# A helical minibinder against a PRTase-CE domain

The target was a PRTase-CE domain-containing protein from Bacillota, possibly represented here by a single domain. The binder was a 76-residue minibinder with three helices.

Target sequence: MDLQAIKEICKNKWAAGFEIDARTKAALDKFDIWLSQIPDEYKELSLILIQNLEYYPQKLTNKVLIELHNKLKELPNISDDNTIYAYIKSKDGKTNSSDEYWTMYKLFNNLNREICYENINAINDCQWGYVENIVFIDDFSGTGQSFIKELQKSEDRYCGKNIYFVIICIMEDANQKIEDYSQKKNINISPIYYCMQKKTFTRDLFKDNMNAKNLLLMLTEYLKIPKQESPLGFNESESLVAFHNNTPNNTLPVIRYDTKEYASLFPRRHDKKPPWQKMRLEKKDRKIANYNNKSI

Starting binder: MFNLDDMTDDEFEEIRQLIQDLIDSKDFDKDVQIILRSLIRDFDDYYYDYYRGQASRDALRLFLEYVQDLVDRIRR

The two are predicted to dock like this:
Amino acid sequence: MDLQAIKEICKNKWAAGFEIDARTKAALDKFDIWLSQIPDEYKELSLILIQNLEYYPQKLTNKVLIELHNKLKELPNISDDNTIYAYIKSKDGKTNSSDEYWTMYKLFNNLNREICYENINAINDCQWGYVENIVFIDDFSGTGQSFIKELQKSEDRYCGKNIYFVIICIMEDANQKIEDYSQKKNINISPIYYCMQKKTFTRDLFKDNMNAKNLLLMLTEYLKIPKQESPLGFNESESLVAFHNNTPNNTLPVIRYDTKEYASLFPRRHDKKPPWQKMRLEKKDRKIANYNNKSI
Amino acid sequence: MFNLDDMTDDEFEEIRQLIQDLIDSKDFDKDVQIILRSLIRDFDDYYYDYYRGQASRDALRLFLEYVQDLVDRIRR
């Protein structure tokens, strides 16, 4: 096993044809430490997973948002006169990663803000009569649930409309669930995506997918990752995806979940970090080897 | 623009303060405000990794190169 060659493969895949970004650099910086935490019998599995991680650096993300909008505009009957753009809002209204991608989509494609809506239910019936196309924008869909739940708020309004789901990466099972919902409710839904990913242990990554899945389950238990994190990812999505600004909880937790004794390569955003000024002061104090209480 | 190759810790703080000053100016619409606030959040995440020894200064520097490019686009 040539570890340096594997690192180069990972670096090139994660860079996606660009100069490496900050998150790629951070992952490469801790690569040897990360691998040292993994018992020998699981190293081959772990290295295959990381080499096949669909990582979206910032520059690829920006390019993909532009390409997706160009694909949309090439469809017949898409114009500013008959089309609106909507973002998928969290159930409790809190900002999530979709808000950032919604914002970047609008910015990079110079969308007319008068046809971009955070709440399409606020559109009155007269204006709604001119709408033929509704475009929803998101970064990742592991199960389709967030998109379907958004549509369920106003199913009656979508009769006779065309719904487009513009998304960077979608799991195959999520796409199928959306198709099933489309047929069941007779709502015309067309996904437009950059990447469709199959579940990890249904692909041609391993000689024996059942054995590889069992090794992953055993590794997840060895690393003491809580059962609540589901060793196959949220709703057993078996996703291998990460973005420059976050990692979906659908991605296998061995890639994204930190414990006291295990540091993952692509951890989810740290909600419990100290304020940055405190971190800076403490790092400065360690450097000069002074214990002082002046900050009190 | 800062010289990102030779940055000190104080210069990292100056760039974060620049982003905060742009937010505080209120010169920009809601969408740009969302982007600027996400840059602060991302800075703090990379600094946290640096602070706890899980990322090099180079990872934070590469993030700040992106910040410069994005801020330049916003100002045009």

The site took in a target helix around Ala22 and Ala26, another running through Glu100 and Phe108, and a largely basic stretch from Arg269 to Lys283 that included Trp276. All structures and outcomes here were computed, and none was measured. Each step applied two changes to the best design so far and was judged against it.

## Around target Arg269 and Trp276

The first step made Glu13Asn in helix 1 of the binder and Asp49Thr in helix 2. Glu13 had rested on target Trp276 and paired with Arg280, while Asp49 hydrogen-bonded to target His270. The prediction was reduced binding. Asn13 kept only the tryptophan contact, Thr49 had no steady partner, and binder Arg52 lost its salt bridge to target Asp258. The combined loss of polar contacts may have been responsible, and the starting design stayed.

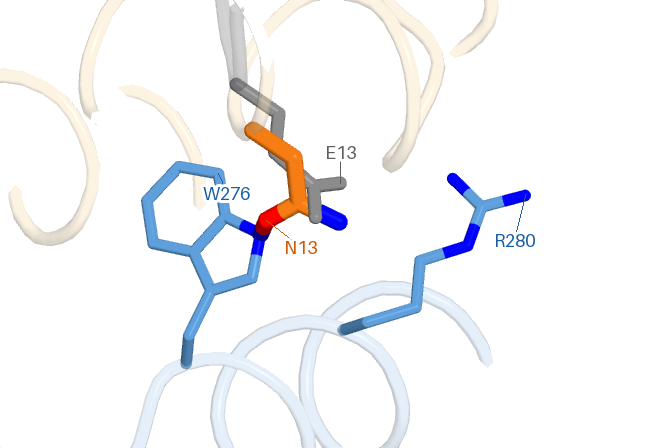
Glu13Asn beside target Trp276 and Arg280, with the old side chain gray, the new one orange and target residues blue. The close-ups each come from a single predicted structure, whose polar contacts are dashed; the text counts only contacts that most of the models share.

Next came Asp10Val in helix 1 and Asp44Phe in helix 2. Asp10 had formed a salt bridge with target Arg280, and Asp44 had grazed target Lys273, Trp276 and Met279. The predicted outcome was a loss of affinity. Val10 made no lasting contact. Phe44 lay against target Pro275 and Trp276, but binder Glu13 and Phe43 came off that tryptophan, suggesting that the new ring displaced existing packing. Neither change was kept.

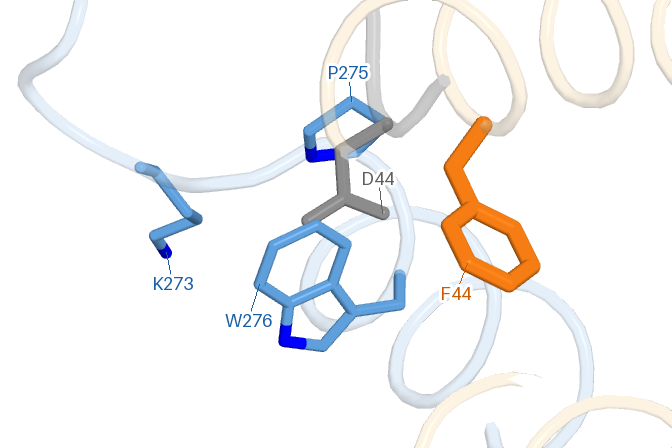
Asp44Phe with target Lys273, Pro275 and Trp276.

Arg16Ile and Arg41Trp replaced two binder arginines. The first, in helix 1, had leaned on target Trp276; the second, in helix 2, had paired with target Glu100 while lying against the like-charged Arg269. In silico, the pair lowered affinity, and it was dropped. Trp41 met target Arg269 and Lys273, Ile16 only brushed target Arg280, and the binder shifted. Packing on target Trp276 again thinned, which may have contributed.

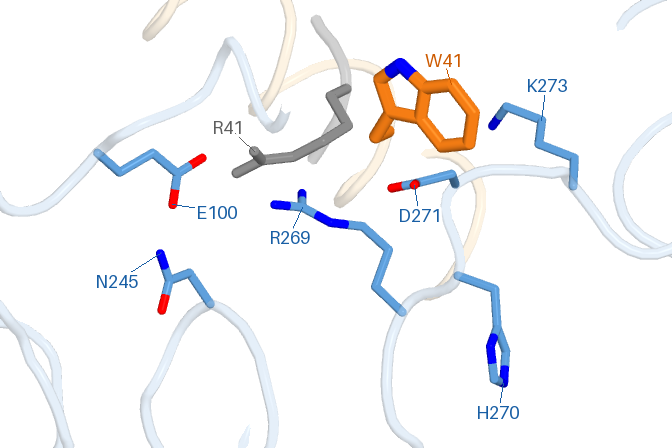
Arg41Trp among target Glu100, Arg269, His270 and Lys273.

Tyr47Met in helix 2 came with Arg73Phe in helix 3. Tyr47 had lain against target Met279 and Arg280, and Arg73 against target Phe108. In this binder, the changes boosted predicted binding, and both were carried forward. Met47 settled on target Trp276, which also gained a hydrogen bond from binder Asp44 and packing from binder Tyr51, while losing binder Arg16. Phe73 stayed on target Phe108. A flexible methionine plausibly eased the fit around the tryptophan, and phenylalanine suited an aromatic neighbour, but their shares could not be separated.

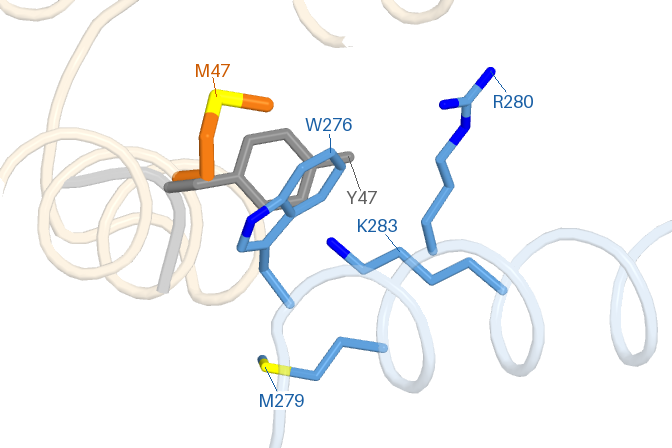
Tyr47Met with target Trp276, Met279, Arg280 and Lys283.

## The target helix from Ala22 to Asp29

The following step combined Arg16Leu with Ala59Thr in helix 3. Arg16 now only skimmed target Trp276 and Gln277, and Ala59 sat against target Lys25 and Ala26. The computed call was weaker binding, so both were discarded. Leu16 reached target Trp276, Thr59 moved to target Ala22, and binder Asp42 came close to target Glu100. That repulsion, or a hydroxyl in a snug spot, could have hurt, as could losing the arginine.

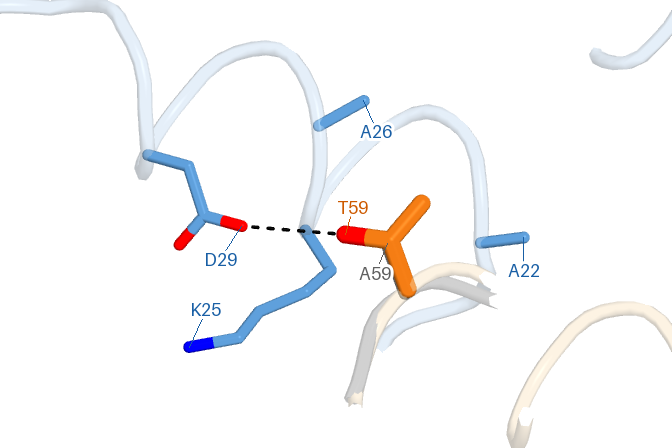
Ala59Thr with target Ala22, Lys25, Ala26 and Asp29.

Arg16Ile then returned, this time with Ser56Ala. Arg16 was still peripheral, whereas Ser56, in the loop before helix 3, hydrogen-bonded to target Asp29 through both backbone and side chain. The predicted outcome was a large loss of affinity, and the pair was rejected. The binder could not be placed reliably, leaving no new contacts to interpret. Removing the serine hydroxyl may have released an anchor, although the isoleucine could not be cleared of blame.

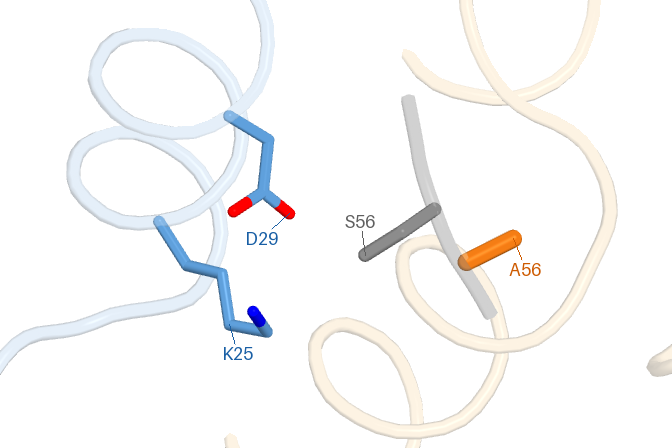
Ser56Ala with target Lys25 and Asp29.

## The surfaces at target Phe108 and Trp276

Phe43Gly removed a helix 2 ring that had touched target Trp276, and Phe73Tyr added a hydroxyl to the ring facing target Phe108. In silico, affinity was about the same, and the changes were not adopted. Tyr73 preserved the aromatic contact. Gly43 had no stable partner, but binder Phe12 moved onto the tryptophan, perhaps making up the difference.

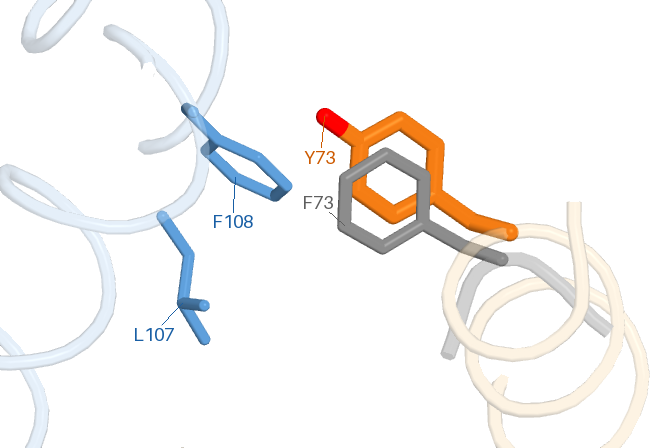
Phe73Tyr with target Leu107 and Phe108.

Asp9Asn and Glu13Leu neutralized two acids in helix 1. Asp9 had hardly reached target Arg280, while Glu13 paired with it and touched target Trp276. In this binder, the changes did not appreciably alter predicted binding and were left behind. Both new side chains lay against the arginine, and Leu13 also covered the tryptophan, so packing may have substituted for the salt bridge.

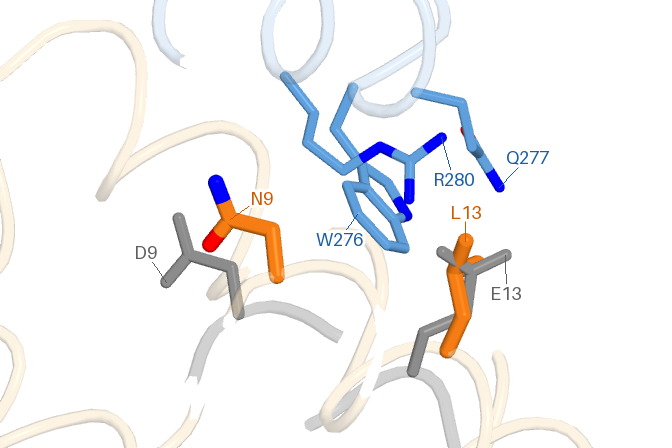
Glu13Leu and Asp9Asn with target Trp276, Gln277 and Arg280.

Tyr48Phe and Tyr51Trp exchanged aromatics in helix 2. Tyr48 had contacted target Lys273, Pro274 and Met279, and Tyr51 target Trp276, Met279 and Arg280. The prediction was essentially unchanged binding, so the tyrosines stayed. Phe48 gave up target Lys273, and Trp51 added target Lys283. Ring packing seemed to matter more here than either hydroxyl.

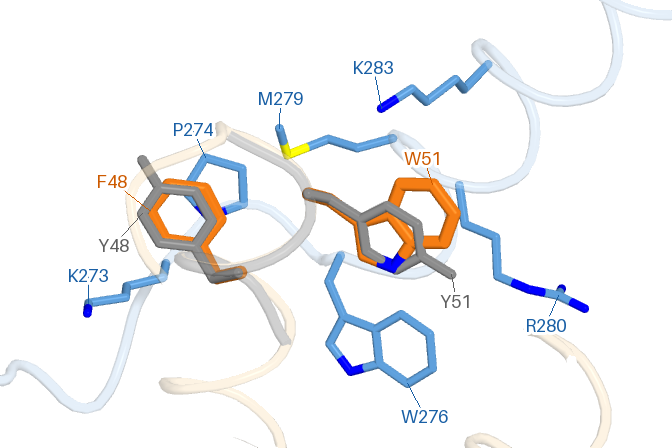
Tyr51Trp and Tyr48Phe with target Lys273, Pro274, Trp276, Met279, Arg280 and Lys283.

## Beside target Ala22 and Ala26

Gln54Leu, in the loop before helix 3, was paired with Ala59Val. Gln54 had glanced off target Ala26, Lys30, Asp258 and Ala263, and Ala59 still sat on target Lys25 and Ala26. The predicted outcome was a gain of affinity, making this the best design so far. Leu54 remained marginal, while Val59 kept both of alanine's contacts and added target Ala22. Valine has roughly threonine's shape without the hydroxyl, so better nonpolar filling was a reasonable explanation, though neither residue was tested alone.

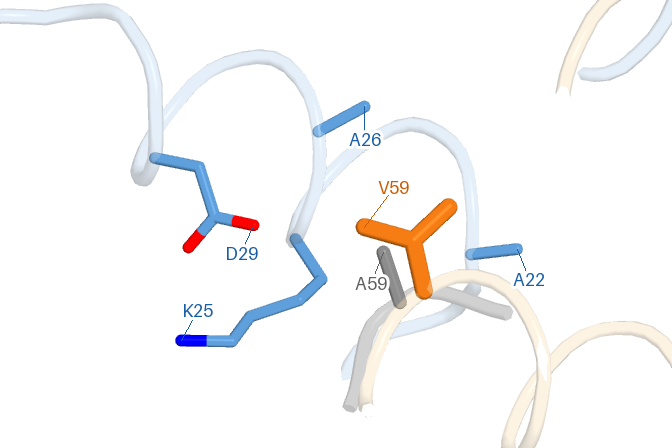
Ala59Val with target Ala22, Lys25, Ala26 and Asp29.

## Helix 2 along the target's basic stretch

Asp45Tyr and Met47Gln followed. Asp45 had formed salt bridges with target Arg269 and Lys273, and Met47 had rested on target Trp276. In silico, affinity hardly moved, and neither was retained. Tyr45 lay along target Arg269 and hydrogen-bonded to the backbone of target His270, while Gln47 merely grazed target Arg280. Binder Asp10 lost its salt bridge, but binder Asp49 gained one with target Lys30, so gains and losses may have cancelled.

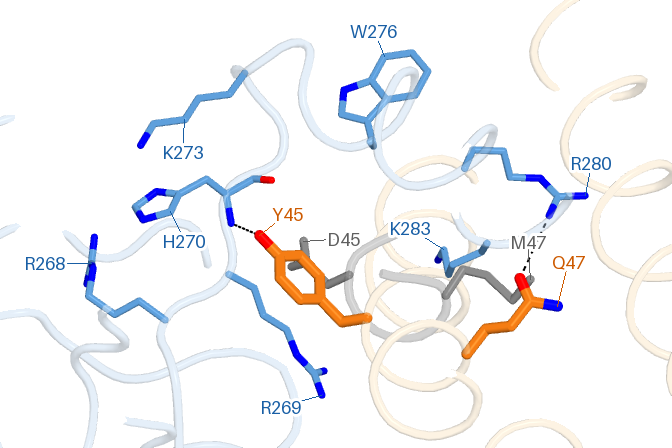
Asp45Tyr and Met47Gln with target Arg269, His270, Lys273, Trp276 and Arg280.

The next step made Asp42Met and Tyr51Phe. Asp42 had paired with target Arg269, and Tyr51 had spanned target Trp276, Met279, Arg280 and Lys283. In this binder, the pair left modelled binding about level and was not kept. Met42 touched target Asn245, and Phe51 held all its partners but the lysine. New salt bridges from helix 1 to target Lys283 and Lys284 possibly offset the lost one.

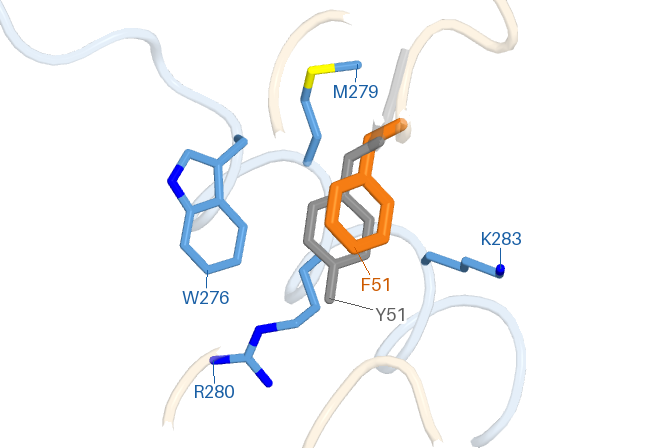
Tyr51Phe with target Trp276, Met279, Arg280 and Lys283.

Arg41Tyr was then tried with Asp45Tyr. Arg41 had bridged to target Glu100 beside target Arg269, and Asp45 to target Arg269 and Lys273. The computed call was no real effect on binding, so the charged residues stayed. Both tyrosines lay against target Arg269 and hydrogen-bonded to the backbone of its loop, apparently a fair exchange for the ion pairs.

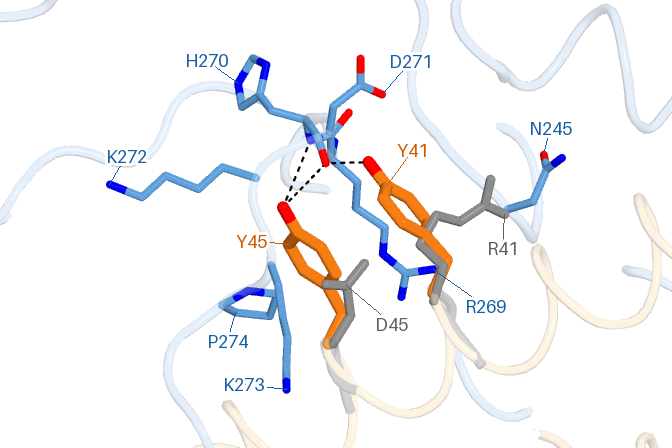
Arg41Tyr and Asp45Tyr with target Arg269, His270, Lys273 and Pro274.

Met47Asn came with Phe63Ser in helix 3. Met47 had contacted target Trp276, and Phe63 had just reached target Ala22. The predicted outcome was a loss of affinity, and both were dropped. Asn47 found no steady partner, Ser63 remained marginal, binder Phe43 left the tryptophan, and binder Arg41 lost target Glu100. Since glutamine at 47 had been tolerated alongside Tyr45, losing methionine might not be the whole explanation; Ser63 could also have loosened the binder's own packing.

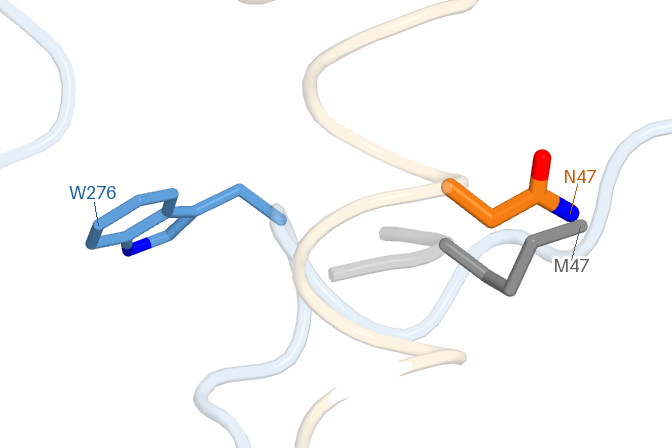
Met47Asn with target Trp276.

## Around target Thr103

Glu13Asn reappeared with Asp31His, near the start of helix 2. Glu13 had engaged target Trp276 and Arg280, while Asp31 touched target Thr103 and paired with Lys106 and Arg113. In silico, affinity was little altered, and the pair was not adopted. Asn13 touched both former partners without a salt bridge. His31 nestled among target Tyr87, Trp102 and Thr103 and hydrogen-bonded to target Asp99 and Glu118, which may have compensated for the lost charge pairs.

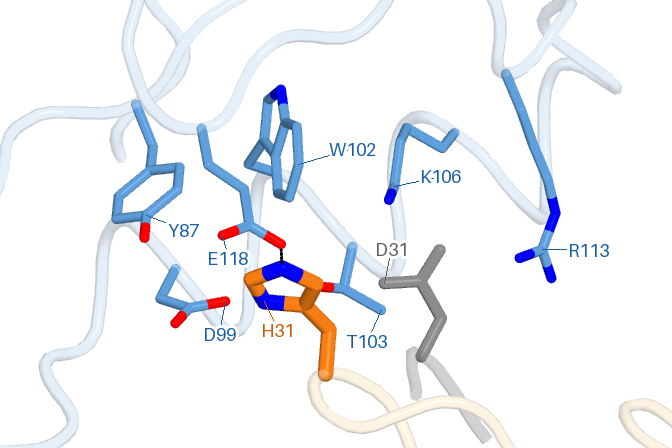
Asp31His with target Tyr87, Asp99, Trp102, Thr103, Lys106, Arg113 and Glu118.

## The whole interface

The best design overall carried Tyr47Met, Gln54Leu, Ala59Val and Arg73Phe. It was predicted to bind far better than the start, and its interface was modelled with confidence.

Final binder: MFNLDDMTDDEFEEIRQLIQDLIDSKDFDKDVQIILRSLIRDFDDYMYDYYRGLASRDVLRLFLEYVQDLVDFIRR

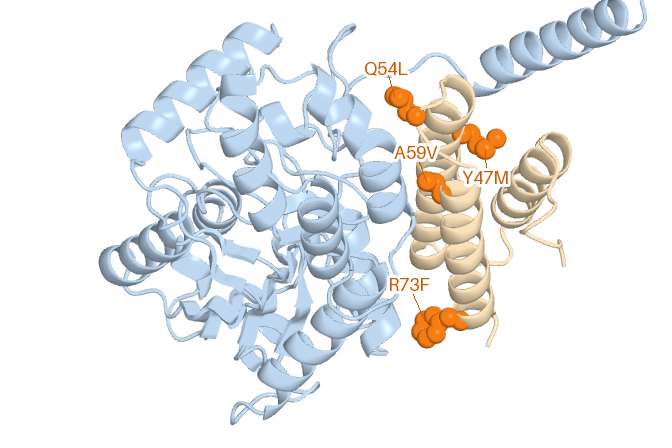
The final complex, with the target pale blue, the binder pale orange and side chains that differ from the start as orange spheres.

The predictions favored nonpolar packing in three places: methionine at binder position 47 against target Trp276, valine at 59 against target Ala22, Lys25 and Ala26, and an aromatic at 73 against target Phe108. Leu54 accompanied the valine but made little contact. Positions 48 and 51 covered target Met279 and accepted the alternative rings tried.

Around these, the favored design kept acids at binder positions 10, 13, 29, 31, 42 and 45 facing target arginines and lysines, and Ser56 on target Asp29. Several salt bridges appeared exchangeable when other contacts replaced them. The predictions argued against a bulky ring at 44, short polar residues at 47, 59 or 63, and removal of the Ser56 hydroxyl. Pairs that replaced Asp10 or Asp49 also fared worse, as did every pair with a hydrophobic replacement of Arg16, whose sparse contacts did not explain this. Because the changes always came in pairs, each preference at a single position remained an inference.